The target is Adaptin ear-binding coat-associated protein 1.

Target sequence: MATDGQFEYESILCVKPEVNVYRIPPRTSNRAIRAADWKLDAPDWTGRMRVTARGKVAYVKLEDKVSGELFAQAPVDEYPGVAVETVSDSSRYFVLRIMDDNGRTAFIGIGFGDRSDAFDFNVALQDHFKYEAALANTTVSKSCRTIFFCYLVK

Starting minibinder: SSEEEKEKAKKILKEEAEKASPKDALPLILAAFRLMNGEEQLRYMIELARKKEDKREILRKYVNKNLYFLEDDPKLKKLLKEFRKAVGQ

Co-folded model of the target and the binder:
Amino acid sequence: MATDGQFEYESILCVKPEVNVYRIPPRTSNRAIRAADWKLDAPDWTGRMRVTARGKVAYVKLEDKVSGELFAQAPVDEYPGVAVETVSDSSRYFVLRIMDDNGRTAFIGIGFGDRSDAFDFNVALQDHFKYEAALANTTVSKSCRTIFFCYLVK
Amino acid sequence: SSEEEKEKAKKILKEEAEKASPKDALPLILAAFRLMNGEEQLRYMIELARKKEDKREILRKYVNKNLYFLEDDPKLKKLLKEFRKAVGQ
């Protein structure tokens, strides 16, 4: 029997042309994370962000602007959650748990120059998980899934 | 064109969301949101709240979950004020 886990189509939830990456200190306390503690004027990397989904899991992909080469990605299975956290001092910044092909993780900071890009990122993730939950048990779920597939996945 | 198809999809989703009960409207609203940036989403919510009183509570709940971001961006903060008028707050 063919593996049904090989349905590899992805929907695109959000694309932003510029996102900055920051090294952040190791987490050593329960205090709220502050972007002011990062070197905001000297990002460690800059590129494009694409947020995609395969089924219920979303992926925050950080990609080179020219080549499209993957710099890092974060699998996200719930939002809010540990994979993508807000910071306490600005809506433009988040902490992202990136993961390699072997499941090894690290935490980085990401930031947007425009607060509306941060809002778009936030609602793309929030709406994905709400949409998946709403489709599970509604009387319009088949109709919504058809519209979603025809217009949003393409 | 792809953009023309996107506009048609938005129109269909908005029309269906207006007709549906609040519970059934939510996935249609969220599907429409995926074709909009955040400013367009907020403008759409203002429009829907003005037109359909029965949708106001689900829209209030959605906006309240995003206040951290909406209040931090001067452009979106102005629209938040307009939204509050539209839902009677």
């Amino acid at each position: 029997m063919a593996t049904d886990g090989q349905f590899e189509y992805e929907s695109i939830l959000c694309v932003k042309p510029e996102v900055n990456v920051y090294r952040i200190p190791p987490r050593t306390s329960n205090r709220a994370i502050r972007a002011a503690d990062w070197k905001l004027d000297a990002p460690d990397w800059t590129g494009r962000m694409r947020v995609t989904a395969r089924g219920k899991v979303a992926y925050v992909k950080l990609e080179d602007k020219v080549s499209g080469e993957l710099f890092a990605q974060a699998p996200v299975d719930e939002y809010p959650g540990v994979a993508v956290e807000t910071v306490s001092d600005s809506s433009r910044y988040f902490v992202l748990r990136i993961m390699d092909d072997n499941g090894r993780t690290a935490f980085i900071g990401i930031g947007f120059g425009d607060r509306s890009d941060a809002f778009d990122f936030n609602v793309a993730l929030q709406d994905h998980f709400k949409y998946e939950a709403a489709l599970a048990n509604t009387t319009v779920s088949k109709s919504c899934r058809t519209i979603f597939f025809c217009y949003l996945v393409k | 064109s792809s953009e023309e198809e996107k506009e048609k999809a938005k129109k269909i989703l908005k029309e269906e969301a207006e007709k549906a009960s609040p519970k059934d409207a939510l996935p249609l609203i969220l599907a429409a949101f995926r074709l909009m940036n955040g400013e367009e989403q907020l403008r759409y919510m203002i429009e829907l709240a003005r037109k359909k009183e029965d949708k106001r509570e689900i829209l209030r709940k959605y906006v309240n979950k995003n206040l951290y971001f909406l209040e931090d961006d001067p452009k979106l903060k102005k629209l938040l004020k307009e939204f509050r008028k539209a839902v009677g707050q």

All structures and changes in binding were predicted by computation, and none was measured.

## Candidate 1

Lys65Glu, Tyr68Phe and Leu70Ile, all in binder helix 4, were together predicted to improve binding over the starting design. Lys65 had lain against the like-charged target Lys130, whereas Glu65 formed a salt bridge with it. Phe68 gave up the tyrosine's hydrogen bonds to the backbone of target Val87 and Ser90, and Ile70 kept the contact with target Phe119. The charge reversal was a plausible source of the gain, although it was not tested alone. This candidate became the template for further mutation.

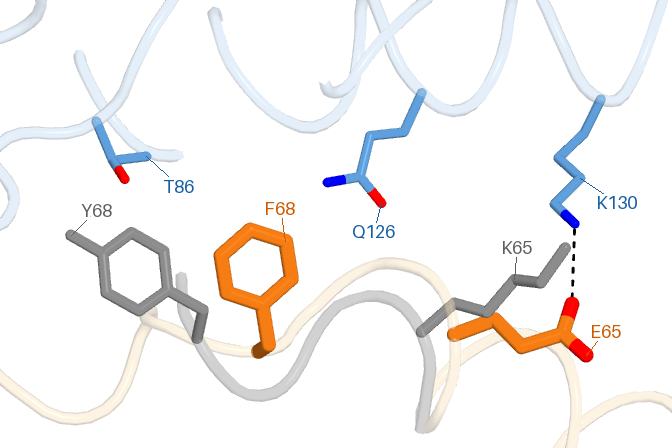
Tyr68Phe and Lys65Glu, overlaid with old side chains in gray and new in orange, near target Thr86, Gln126 and Lys130 in blue. Dashes in these pictures mark polar contacts in a single prediction; the text goes by what most predictions agree on, which may be fewer bonds.

## Candidate 2

With Ala31Val in helix 2, the binder was predicted to bind far worse than the template. Ala31 had rested on target Tyr131, and the mutant could not be placed reliably. Valine branches close to the backbone, which may have suited this helical site poorly.

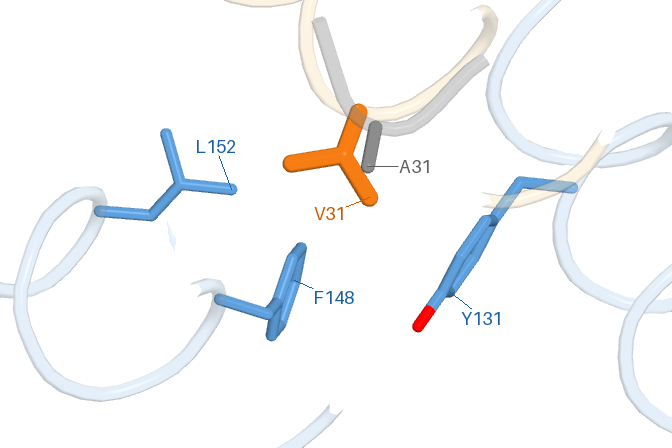
Ala31Val beside target Tyr131, Phe148 and Leu152.

## Candidate 3

Ile58Leu, in helix 4, gave better predicted binding and was carried forward. Neither side chain touched the target consistently, but binder Ile12 now reached target Tyr151, and binder Asp24 reached target Val140. The effect was presumably indirect, perhaps through the packing of the binder's own helices.

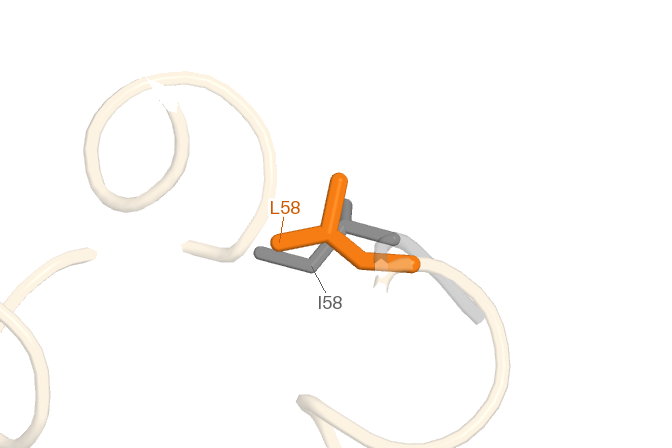
Ile58Leu, with no target residue near enough to draw.

## Candidate 4

The combination of Leu35Pro, Gln41Glu and Phe69Trp was predicted to bind far worse. In the template, Leu35 touched target Leu152, Gln41 hydrogen-bonded to target Asp127, and Phe69 lay against target Asn122. No dependable complex emerged for the mutant. Proline could have distorted helix 2, glutamate repelled the aspartate, or tryptophan crowded its site, but these effects could not be separated.

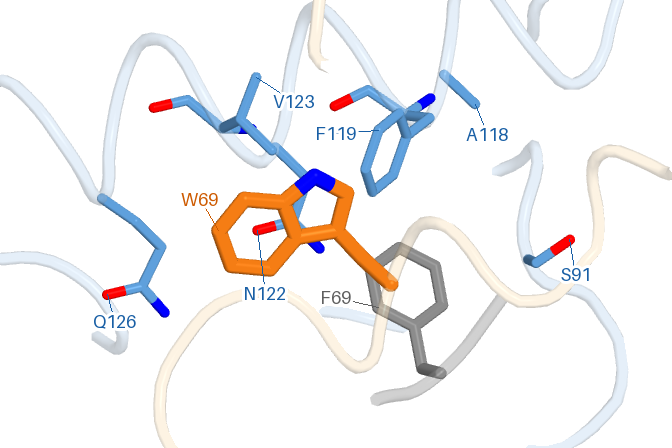
Phe69Trp, overlaid on the template's pose, near target Ser91, Phe119 and Asn122.

## Candidate 5

Predicted binding was much worse after Tyr62Gly in helix 4. The tyrosine had hydrogen-bonded to target Asp127 and leaned on target Lys130, and without it the binder's position became uncertain. Glycine offers neither side-chain interaction and may also have loosened the helix.

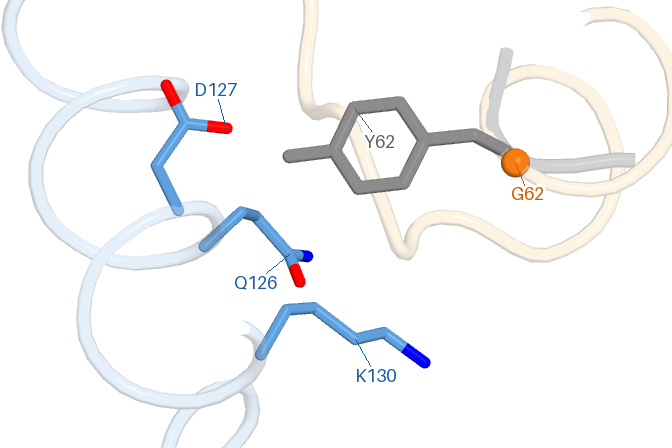
Tyr62Gly, overlaid on the template's pose, near target Gln126, Asp127 and Lys130.

## Candidate 6

Ala9Leu, in helix 1, was predicted to bind far worse. Ala9 had sat against target Tyr151, but the leucine mutant had no well-defined placement, so the contacts did not reveal the cause.

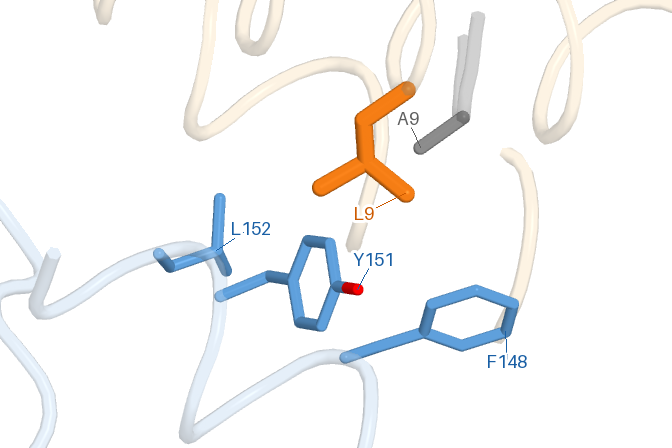
Ala9Leu beside target Phe148, Tyr151 and Leu152.

## Candidate 7

The helix 4 mutation Asn66Leu led to better predicted binding. Asn66 had touched the polar target Gln126, whereas Leu66 settled against target Phe119 and Val123. Binder Gln41 also reached that valine, and binder Phe68 met target Ser90 and Ser91. Covering nonpolar surface with leucine probably outweighed the contacts lost by binder Arg34 and Leu42. This candidate became the template.

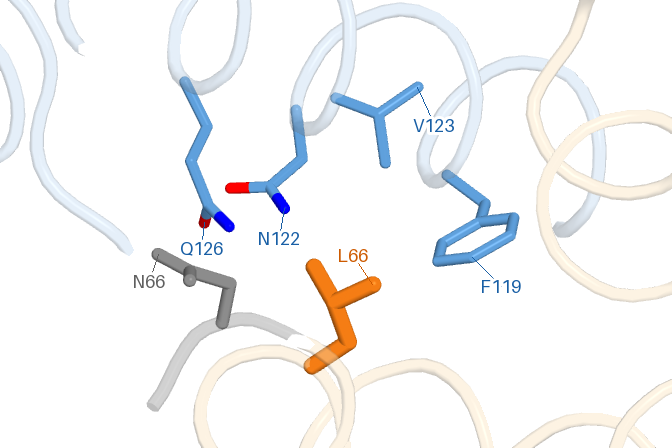
Asn66Leu, with the old binder overlaid on the new pose, near target Phe119, Val123 and Gln126.

## Candidate 8

Leu28Ile, Gly38Ser and Phe68Trp together made predicted binding far worse. The binder shifted, and Ile28 lost the leucine's contact with target Cys144. Ser38 touched target Phe119 but lacked the glycine's backbone hydrogen bond to target Asp120, while nearby binder Gln41 parted from target Val123 and Asp127. Trp68 kept the same partners as phenylalanine, so the other mutations seemed likelier causes, though none was isolated.

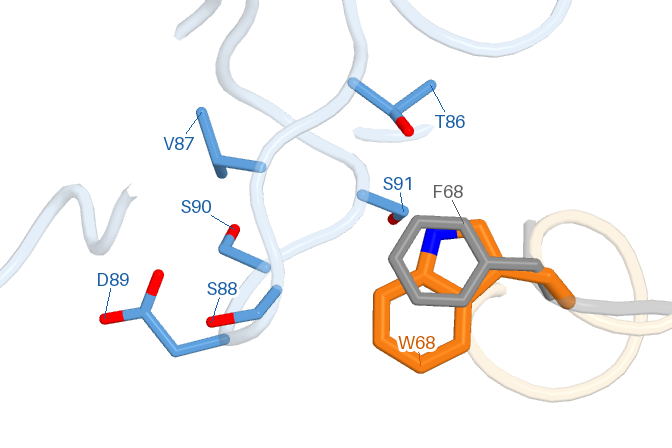
Phe68Trp beside target residues Thr86 to Ser91.

## Candidate 9

A binder carrying Ser1Lys, Lys8Val and Ala31Phe was predicted to bind worse. Positions 1 and 8 lost only glancing contacts around target Tyr151. Phe31 kept the alanine's contact with target Tyr131 and added target Cys144, Phe148 and Leu152. A large ring could therefore be accommodated, but broader contact did not ensure a better design, and the responsible mutation remained unclear.

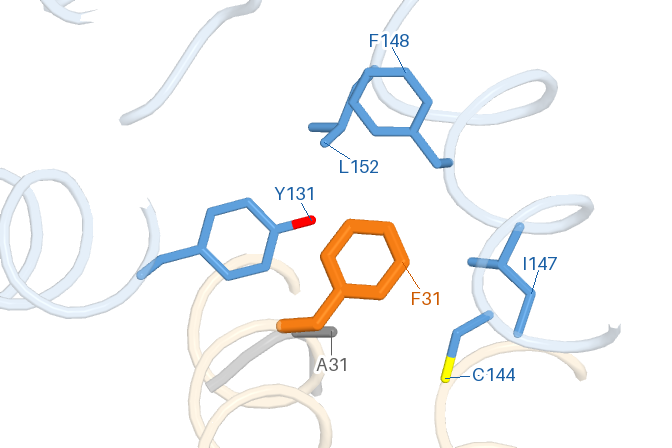
Ala31Phe among target Tyr131, Cys144, Phe148 and Leu152.

## Candidate 10

Ser1Asp, Glu39His and Phe69Ser gave far worse predicted binding, with no reliable complex. Ser1 and Glu39 had only grazed the target, whereas Phe69 had nestled among target Thr86, Ser91, Phe94, Phe119 and Asn122. A small polar serine could hardly fill that pocket, which was the likeliest explanation, although the other mutations may have contributed.

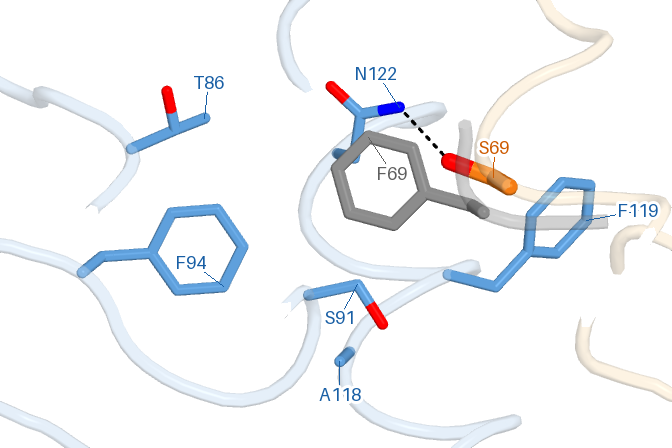
Phe69Ser among target Thr86, Ser91, Phe94, Phe119 and Asn122.

## Candidate 11

Asp73Glu, in the loop after helix 4, was predicted to bind much worse. Asp73 had lain against target Arg115, and the mutant could not be positioned with confidence. Since the charge was unchanged, the longer side chain may have disturbed the loop or the salt bridge between neighbouring binder Asp72 and that arginine.

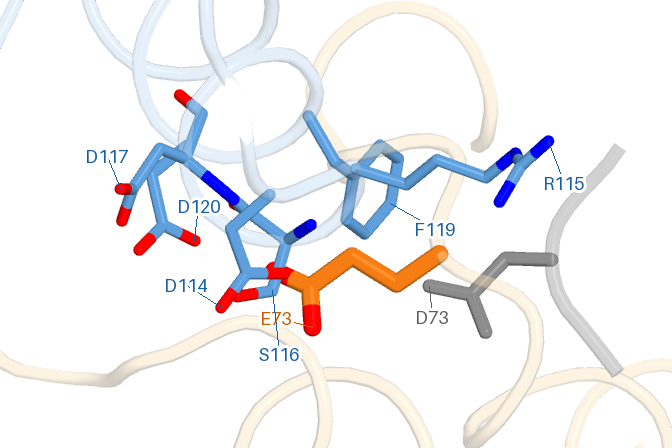
Asp73Glu, overlaid on the template's pose, near target Asp114, Arg115 and Ser116.

## Candidate 12

With Ala32Val, Arg34Ser and Gly38Ala, predicted binding was far worse. Position 32 had no lasting target contact in either form. Arg34 had rested on target Tyr131, while Ser34 touched target Leu152 instead. Ala38, like the earlier serine, met target Phe119 and lost the backbone hydrogen bond to target Asp120, and binder Gln41 again lost its partners. The repetition suggested that a side chain at position 38 displaces helix 3, although both candidates carried other mutations.

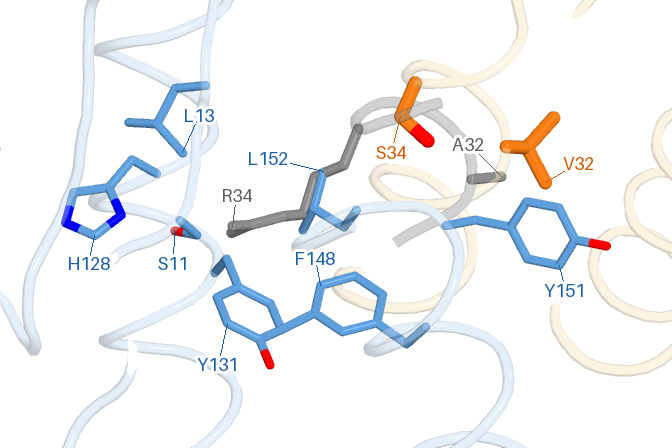
Arg34Ser and Ala32Val near target Tyr131, Phe148 and Leu152.

## Candidate 13

Ala9Trp left predicted binding essentially unchanged, and the template was retained. Trp9 touched target Cys150 as well as Tyr151, and binder Pro27 reached target Cys144, but binder Leu13 lost target Ile147. Gains and losses may have cancelled. Because tryptophan was tolerated, size alone could not explain the result with leucine.

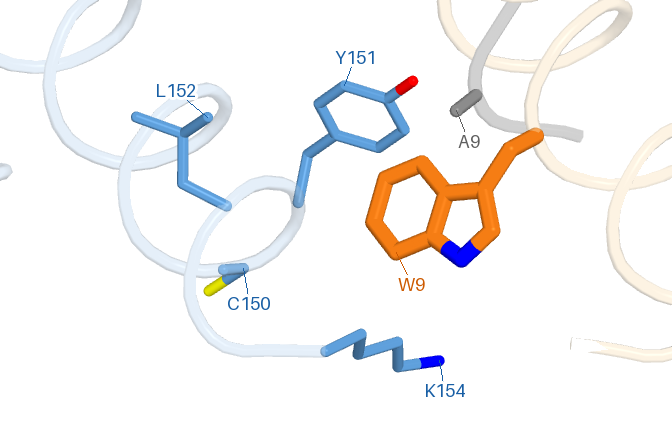
Ala9Trp beside target Cys150, Tyr151 and Leu152.

## Candidate 14

The helix 3 mutant Gln41Lys was predicted to bind far worse. Gln41 had lain on target Val123 and hydrogen-bonded to target Asp127. Lysine might have paired with that aspartate, yet no convincing complex formed. Glutamate had also appeared here in a much poorer candidate, so the site may favor a neutral amide over either charge.

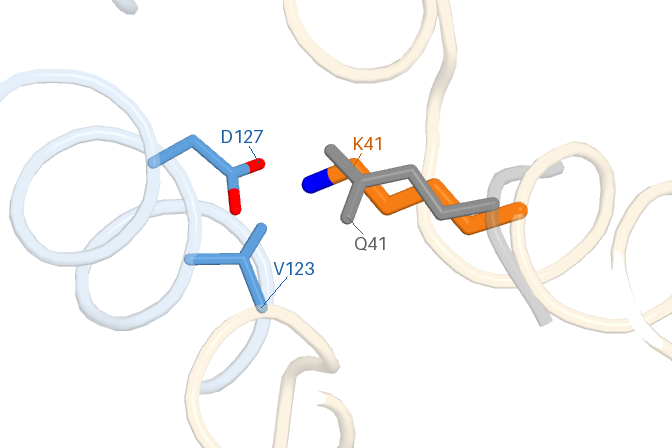
Gln41Lys, overlaid on the template's pose, near target Val123 and Asp127.

## Candidate 15

Glu65Arg, in helix 4, made predicted binding far worse. It removed the acidic partner of target Lys130 and left the binder's placement unresolved. Arginine presumably restored the repulsion of the original lysine, supporting a role for charge pairing here.

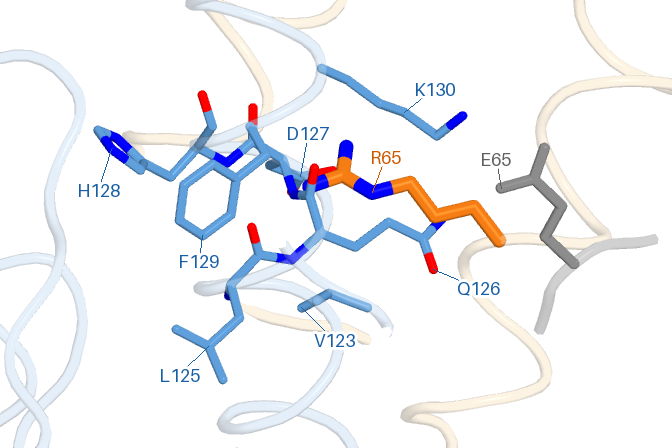
Glu65Arg, overlaid on the template's pose, near target Gln126, Asp127 and Lys130.

## The resulting design

Candidate 7 was the best overall and was predicted to bind far better than the start, in a confidently modelled complex. It carried Ile58Leu, Lys65Glu, Asn66Leu, Tyr68Phe and Leu70Ile.

Final sequence: SSEEEKEKAKKILKEEAEKASPKDALPLILAAFRLMNGEEQLRYMIELARKKEDKRELLRKYVNELLFFIEDDPKLKKLLKEFRKAVGQ

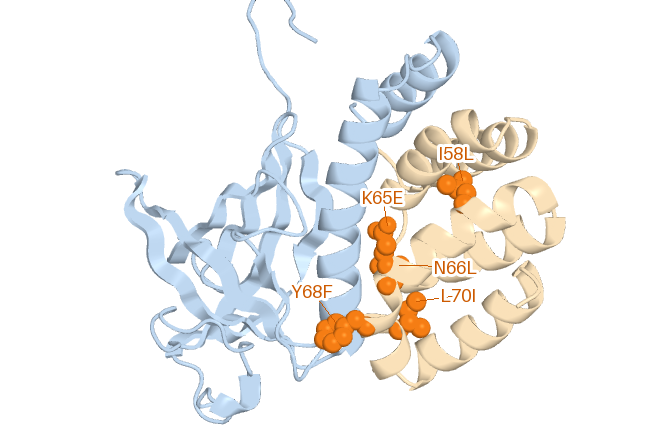
The final complex, with the target pale blue, the binder pale orange and the mutated side chains as orange spheres.

## What the target wants from a binder

The predictions favored a nonpolar face on binder helix 4, with Leu66, Phe69 and Ile70 gathered around target Phe119, and a leucine at position 58, away from the interface. Matched polar partners flanked this face: binder Glu65 for target Lys130, binder Asp72 and Asp73 for target Arg115, and binder Gln41 and Tyr62 for target Asp127. Helices 1 and 2 added a largely nonpolar patch, where binder Leu13, Leu28, Ala31 and Leu35 met target Ile147, Cys144, Tyr131 and Leu152, respectively.

Single binder mutations argued against a positive charge at 41 or 65, glycine at 62, glutamate at 73, valine at 31 and leucine at 9. Less directly, the combined mutations favored keeping glycine at 38, whose backbone bonded to target Asp120, and phenylalanine at 69 over a smaller or larger residue.